Interviewer: The target is cellulose synthase from Zavarzinia, possibly a single domain of it: MILPGRAAAPAAEGPEARYRDALFTEGALDPFFAALADEVLVLAGTEDAVAFMRQVGRRLASVMPLGPCDTLEALETAANQALRGRRWGWVRLAEVEAGIRISHGALPVVVTIRTQSALAALLEGLYSTWMHRAGGADHLQARHIAPGEAGTIDLLYGR

The starting minibinder is: RPPRSLKYLLEKEALIGKLAEDDEDERFLRRRFDDFDDEVDRQGRGDVSDEEFEDFREDLLEDLDDFRRRRQ

Designer: All the structures and effects we discuss come from computation, and none from experiment.

Interviewer: The first variant changes the binder's Ile16 to Gln. This isoleucine, in helix 1, only grazes the target's Arg159. What happens?

Designer: The replacement is predicted to be very harmful, leaving no reliable bound arrangement. So slight a contact hardly explains that. Perhaps the isoleucine supports the binder's own fold, which polar glutamine would do poorly.

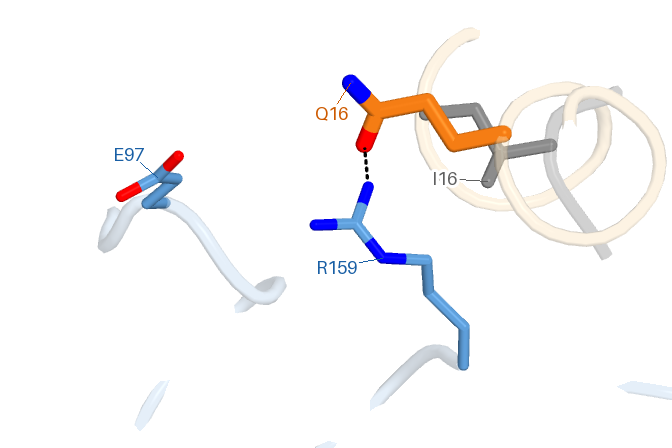
Ile16 to Gln near target Glu97 and Arg159, with the old side chain gray, the new one orange and target residues blue. Dashes in these pictures mark polar contacts in a single prediction; a bond that most other predictions lack is treated as absent in the text.

Interviewer: What about Ala14 to Glu with Glu26 to Tyr? Ala14's backbone hydrogen-bonds to target His139, while Glu26, in helix 2, packs against target Arg159 and forms a salt bridge with it.

Designer: The pair is expected to hurt. Glu14 rests against target Ala137 without the His139 bond. Tyr26 still meets Arg159 and bonds to the target's Ala98 backbone, but cannot pair charges, and binder Ala20 loses Arg159. The missing salt bridge may matter, though either replacement could be responsible.

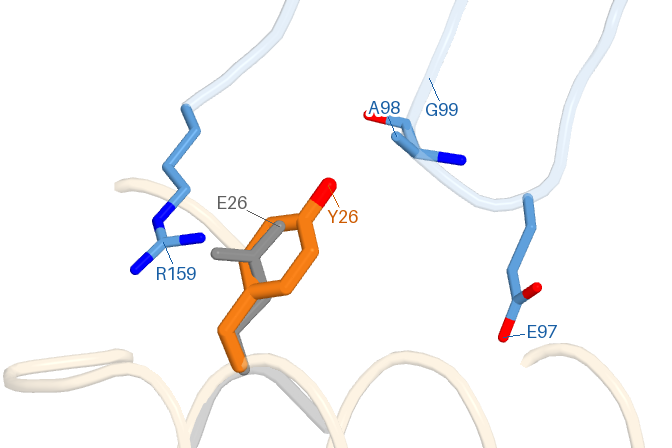
Glu26 to Tyr, with target Glu97, Ala98, Gly99 and Arg159.

Interviewer: Take Leu6 to Tyr with Arg30 to Asp. Leu6, in helix 1, nestles against target Cys69, Thr71, Leu72 and Leu75, with a backbone bond to Asp70. Arg30, in helix 2, bonds to the backbone of target Glu97 and Ala98 and leans on Ala98.

Designer: This is predicted to be very harmful, and no dependable complex emerges. Tyrosine may crowd the leucine's site, while aspartate cannot donate arginine's hydrogen bonds and would bring negative charge toward Glu97. Their effects cannot be separated.

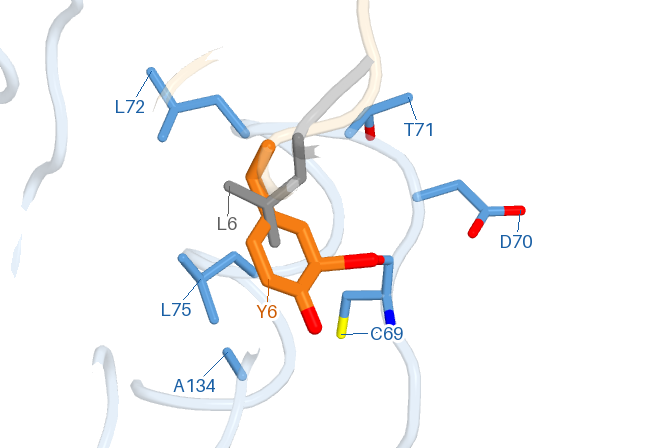
Leu6 to Tyr, with target Cys69, Asp70, Thr71, Leu72, Leu75 and Ala134.

Interviewer: And Phe36 to Leu, at a helix 2 position with no lasting target contact?

Designer: It is predicted to be harmless, with no real gain, so the starting sequence remains the working design. Leucine also stays clear of the target and presumably serves about as well within the binder.

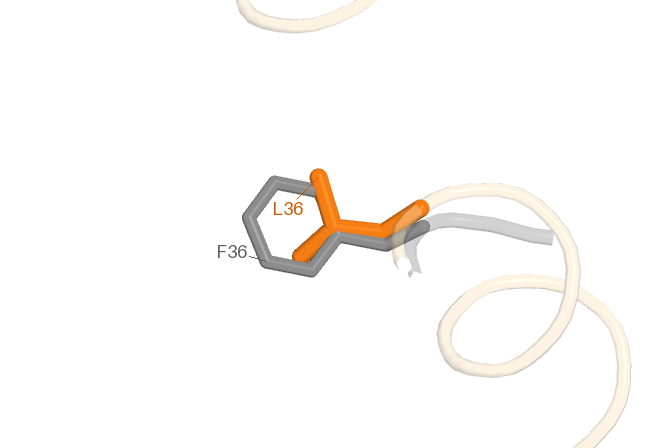
Phe36 to Leu, with no target residue close enough to draw.

Interviewer: How about Leu10 to Tyr with Ala14 to Leu, both in helix 1? Leu10 lies against target Ala134, Gly135, Gly136 and Tyr157, and Ala14 makes that backbone bond to His139.

Designer: Together they are expected to hurt badly, and the binder finds no convincing placement. Both add bulk where the helix approaches the target closely, so crowding at either position is plausible.

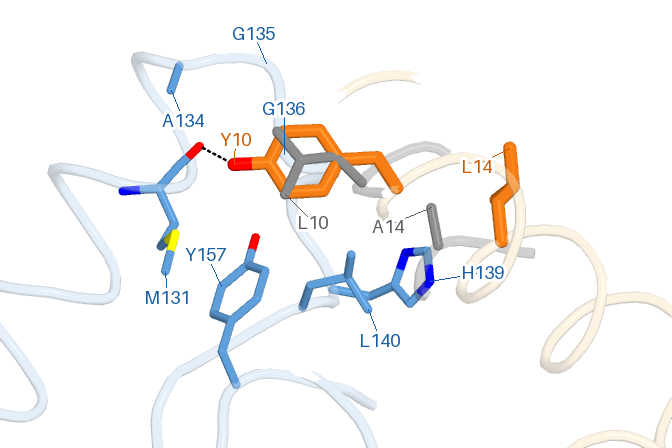
Leu10 to Tyr and Ala14 to Leu, with target Met131, Ala134, Gly135, Gly136, His139, Leu140 and Tyr157.

Interviewer: Binder Lys12, in helix 1, forms a salt bridge with target Glu95. What does Lys12 to Asn do?

Designer: That is predicted to be harmful. Asn12 keeps no steady hold on the target, probably because it lacks both the reach and the positive charge to pair with the glutamate.

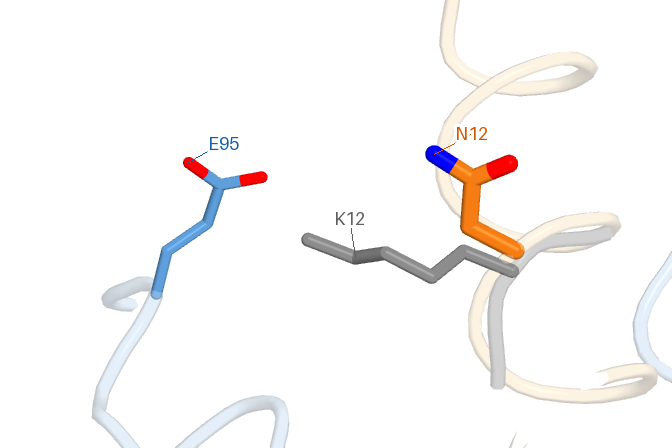
Lys12 to Asn, with target Glu95.

Interviewer: Farther along that helix, Lys18 rests on target His139. How does Lys18 to Arg fare?

Designer: It is expected to make little difference and is not kept. Arginine preserves the packing and adds a hydrogen bond to His139, which apparently contributes little.

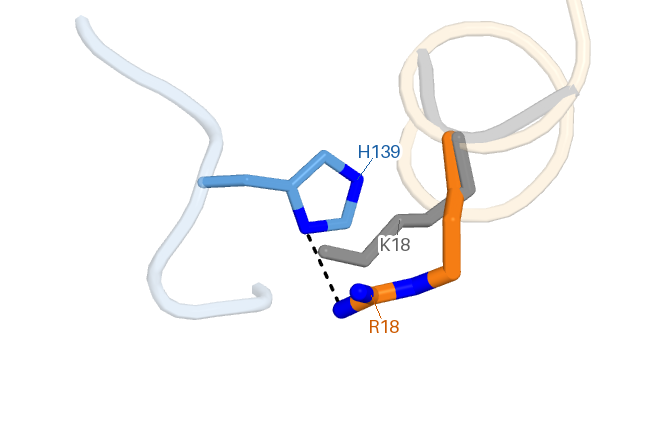
Lys18 to Arg, with target His139.

Interviewer: What of Ser5 to Asn, in the binder's opening loop, where serine just brushes target Asp70?

Designer: This one is predicted to be harmless, without improving on the working design. Asparagine brushes Asp70 too, and binder Arg4 gains backbone hydrogen bonds with target Leu72 and Glu73. Either small polar residue seems to suit this edge.

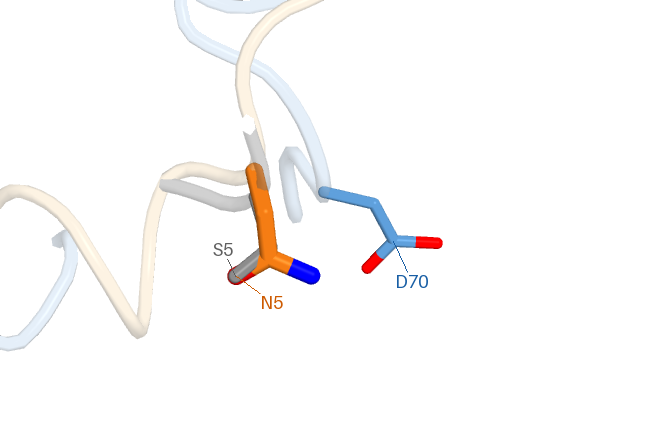
Ser5 to Asn, with target Asp70.

Interviewer: Suppose Phe36 to Leu comes with Leu61 to Glu, in helix 3. Neither original residue has a steady target contact.

Designer: The combination is predicted to be helpful and becomes the working design. Neither new residue engages the target, so contacts offer no explanation. Since Phe36 to Leu alone changed little, Glu61 probably matters, by itself or together with Leu36.

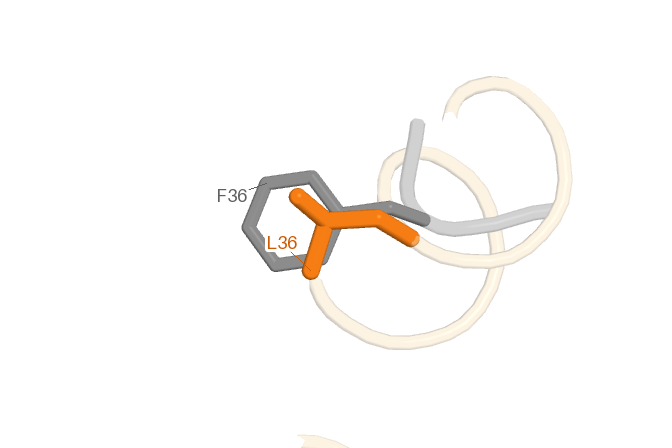
Phe36 to Leu, with no target residue within drawing range.

Interviewer: Now consider Glu13 to Asn in helix 1. The glutamate lightly touches target Ala98, Gly99, Leu140, Tyr157, Gly158 and Arg159.

Designer: That is expected to hurt. Asn13 skims Gly99, Ile100, Leu140 and Tyr157 but no longer reaches Ala98, Gly158 or Arg159, while binder Leu6 gains packing against target Asp70. Glutamate's length, or its negative charge near Arg159, may be what counts.

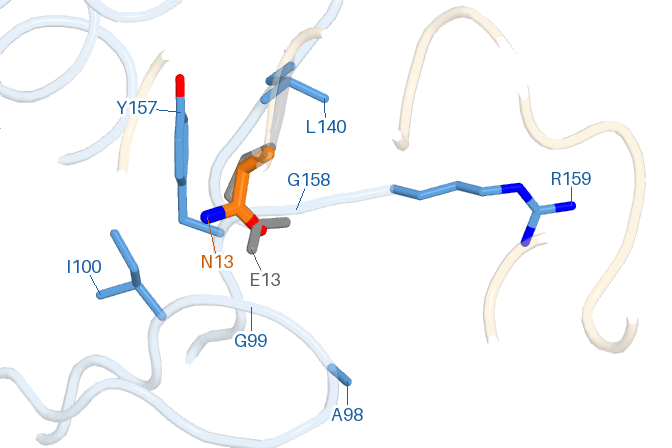
Glu13 to Asn, with target Ala98, Gly99, Ile100, Leu140, Tyr157, Gly158 and Arg159.

Interviewer: And Pro2 to Ser, in the opening loop, where proline makes no consistent target contact?

Designer: It is predicted to be harmless but brings no benefit, so proline stays. Serine is equally uninvolved, which suggests that the loop's rigidity here matters little.

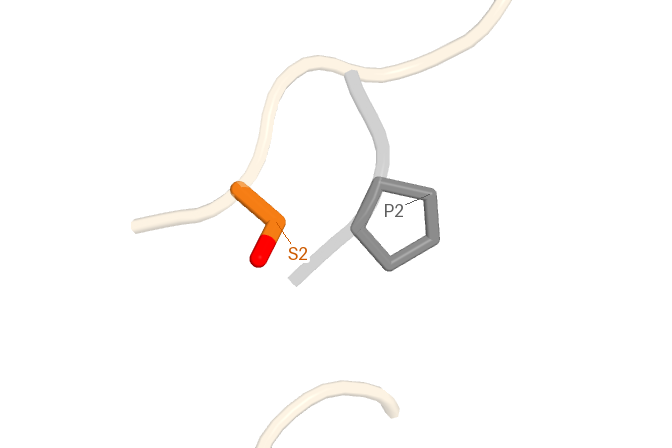
Pro2 to Ser, with the old binder laid onto the new pose and no target residue near enough to draw.

Interviewer: What about Lys12 to Tyr with Asp23 to Met? Lys12 pairs with target Glu95, and Asp23, in helix 2, with target Arg159.

Designer: The variant is predicted to be very harmful. Neither new side chain holds on to the target. Binder Leu6 and Leu9 gain packing on target Asp70 and Ile100, respectively, while binder Leu10 loses Tyr157. Losing both salt bridges is the likely cause, consistent with the earlier Lys12 result, though Asp23's share is unknown.

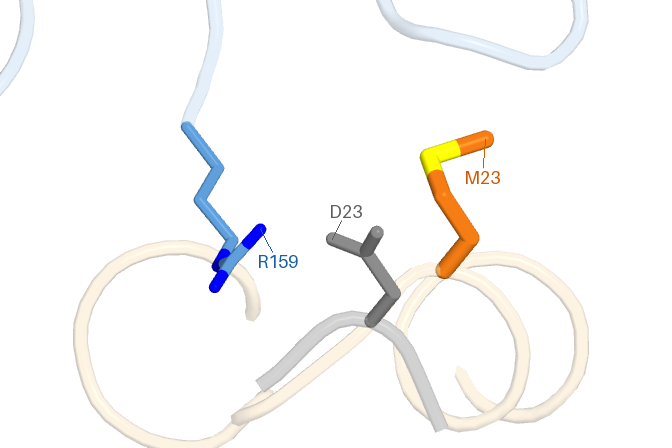
Asp23 to Met, with target Arg159.

Interviewer: How does Leu64 to Val do? That leucine sits in helix 3, with no stable target contact.

Designer: It is expected to help and joins Leu36 and Glu61 in the working design. Valine does not engage the target either, and binder Lys18 loses its packing on His139. The contacts do not explain the gain; a shift in how the binder's helices fit together is one possibility.

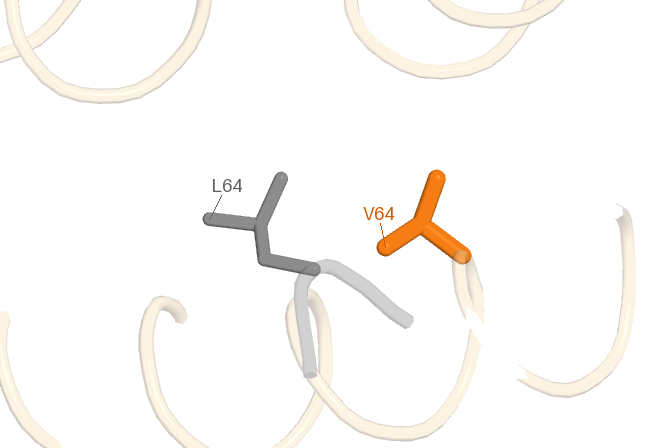
Leu64 to Val, with the old binder laid onto the new pose and no target residue close enough to draw.

Interviewer: Take Leu10 to Tyr with Gly17 to Leu. Leu10 sits against the target's Ala134 to Gly136 stretch and Tyr157, while Gly17, also in helix 1, faintly touches target His139, Leu140 and Arg159.

Designer: These are expected to hurt severely, with no trustworthy bound model. Both variants containing Tyr10 fare this way, suggesting limited room, but each also enlarges another residue. Leucine could well be too big for glycine's spot.

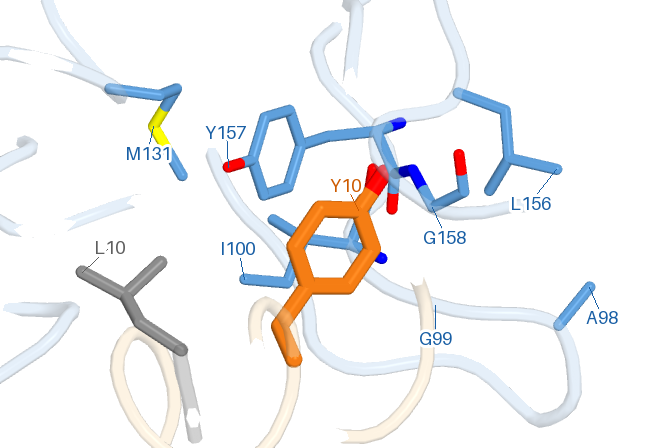
Leu10 to Tyr, with the variant laid onto the earlier design's pose beside target Ala98, Gly99, Ile100, Met131, Leu156, Tyr157 and Gly158.

Interviewer: And Leu6 to Tyr with Arg30 to Met? Leu6 now packs along target Cys69 through Leu72 and against Leu75, keeping its backbone bond. Arg30 both packs against and bonds to target Glu97 and Ala98.

Designer: The pairing is predicted to be very harmful, again without a credible complex. Methionine avoids aspartate's negative charge but cannot supply arginine's hydrogen bonds either. An oversized Tyr6, the loss of Arg30, or both could explain the two results.

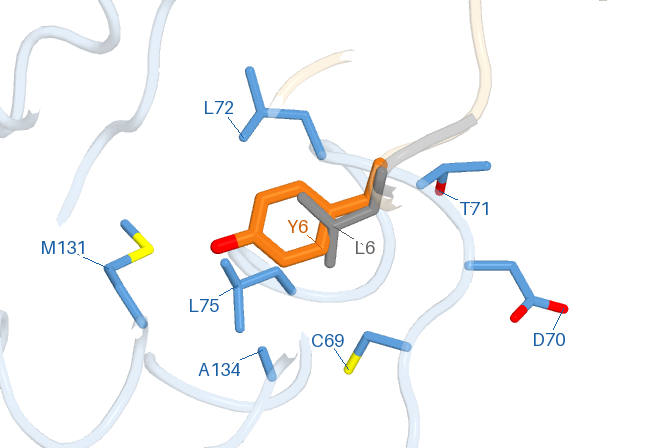
Leu6 to Tyr, with target Cys69, Asp70, Thr71, Leu72, Leu75, Met131 and Ala134.

Interviewer: What follows from Glu21 to Tyr with Asp23 to Glu? Glu21, in the loop after helix 1, grazes target Arg159, and Asp23 forms a salt bridge with it.

Designer: This is expected to hurt greatly. Neither new residue keeps a steady target contact, although binder Lys18 regains His139 and binder Asp37 no longer sits near the like-charged target Glu95. Glu23 retains the charge yet loses the bridge, so geometry may matter, whether its extra length or Tyr21 is responsible.

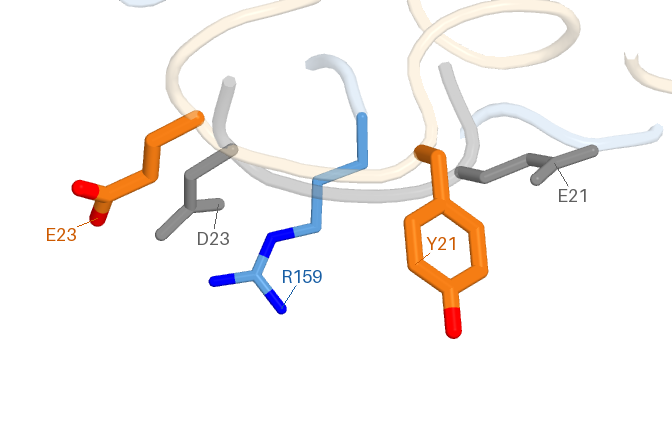
Glu21 to Tyr and Asp23 to Glu, with target Arg159.

Interviewer: And Leu29 to Ala, in helix 2, where leucine has no regular target contact?

Designer: It is predicted to be harmless, with no gain, and is not carried forward. Alanine also stays off the target, and binder Glu26 loses its packing against Arg159, apparently at little cost.

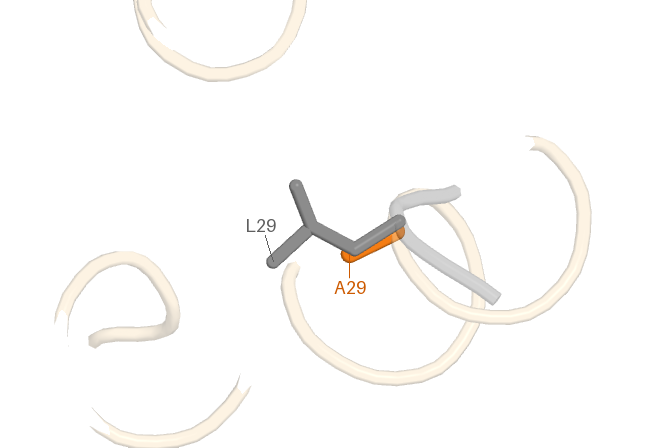
Leu29 to Ala, with no target residue near enough to show.

Interviewer: Which design comes out best overall?

Designer: The one carrying Phe36 to Leu, Leu61 to Glu and Leu64 to Val. It is predicted to be far better than the start, with a confidently modelled interface, although none of those positions steadily touches the target.

Its sequence is: RPPRSLKYLLEKEALIGKLAEDDEDERFLRRRFDDLDDEVDRQGRGDVSDEEFEDFREDLEEDVDDFRRRRQ

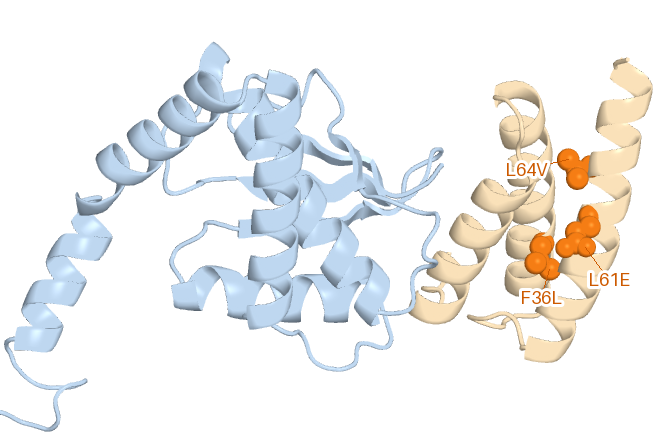
The whole final complex, with the target pale blue, the binder pale orange and side chains that differ from the start as orange spheres.

Interviewer: So what does this target want from a binder?

Designer: The predictions favor keeping helix 1's close hydrophobic fit: binder Leu6 against target Leu72 and Leu75, Leu9 against Leu72 and Glu95, and Leu10 against Ala134 through Gly136 and Tyr157. Around it, they favor positive Lys12 facing target Glu95, acidic Asp23 and Glu26 facing Arg159, and Arg30 donating hydrogen bonds to the Glu97 and Ala98 backbone. Binder Glu13 and Ile16 are worth keeping despite their light contacts.

They disfavor added bulk at binder positions 6, 10, 14 and 17, and disturbing the charged partners, though only Lys12 among these was changed alone. The modelled gains come from leaving the interface residues in place and adjusting the helices behind them.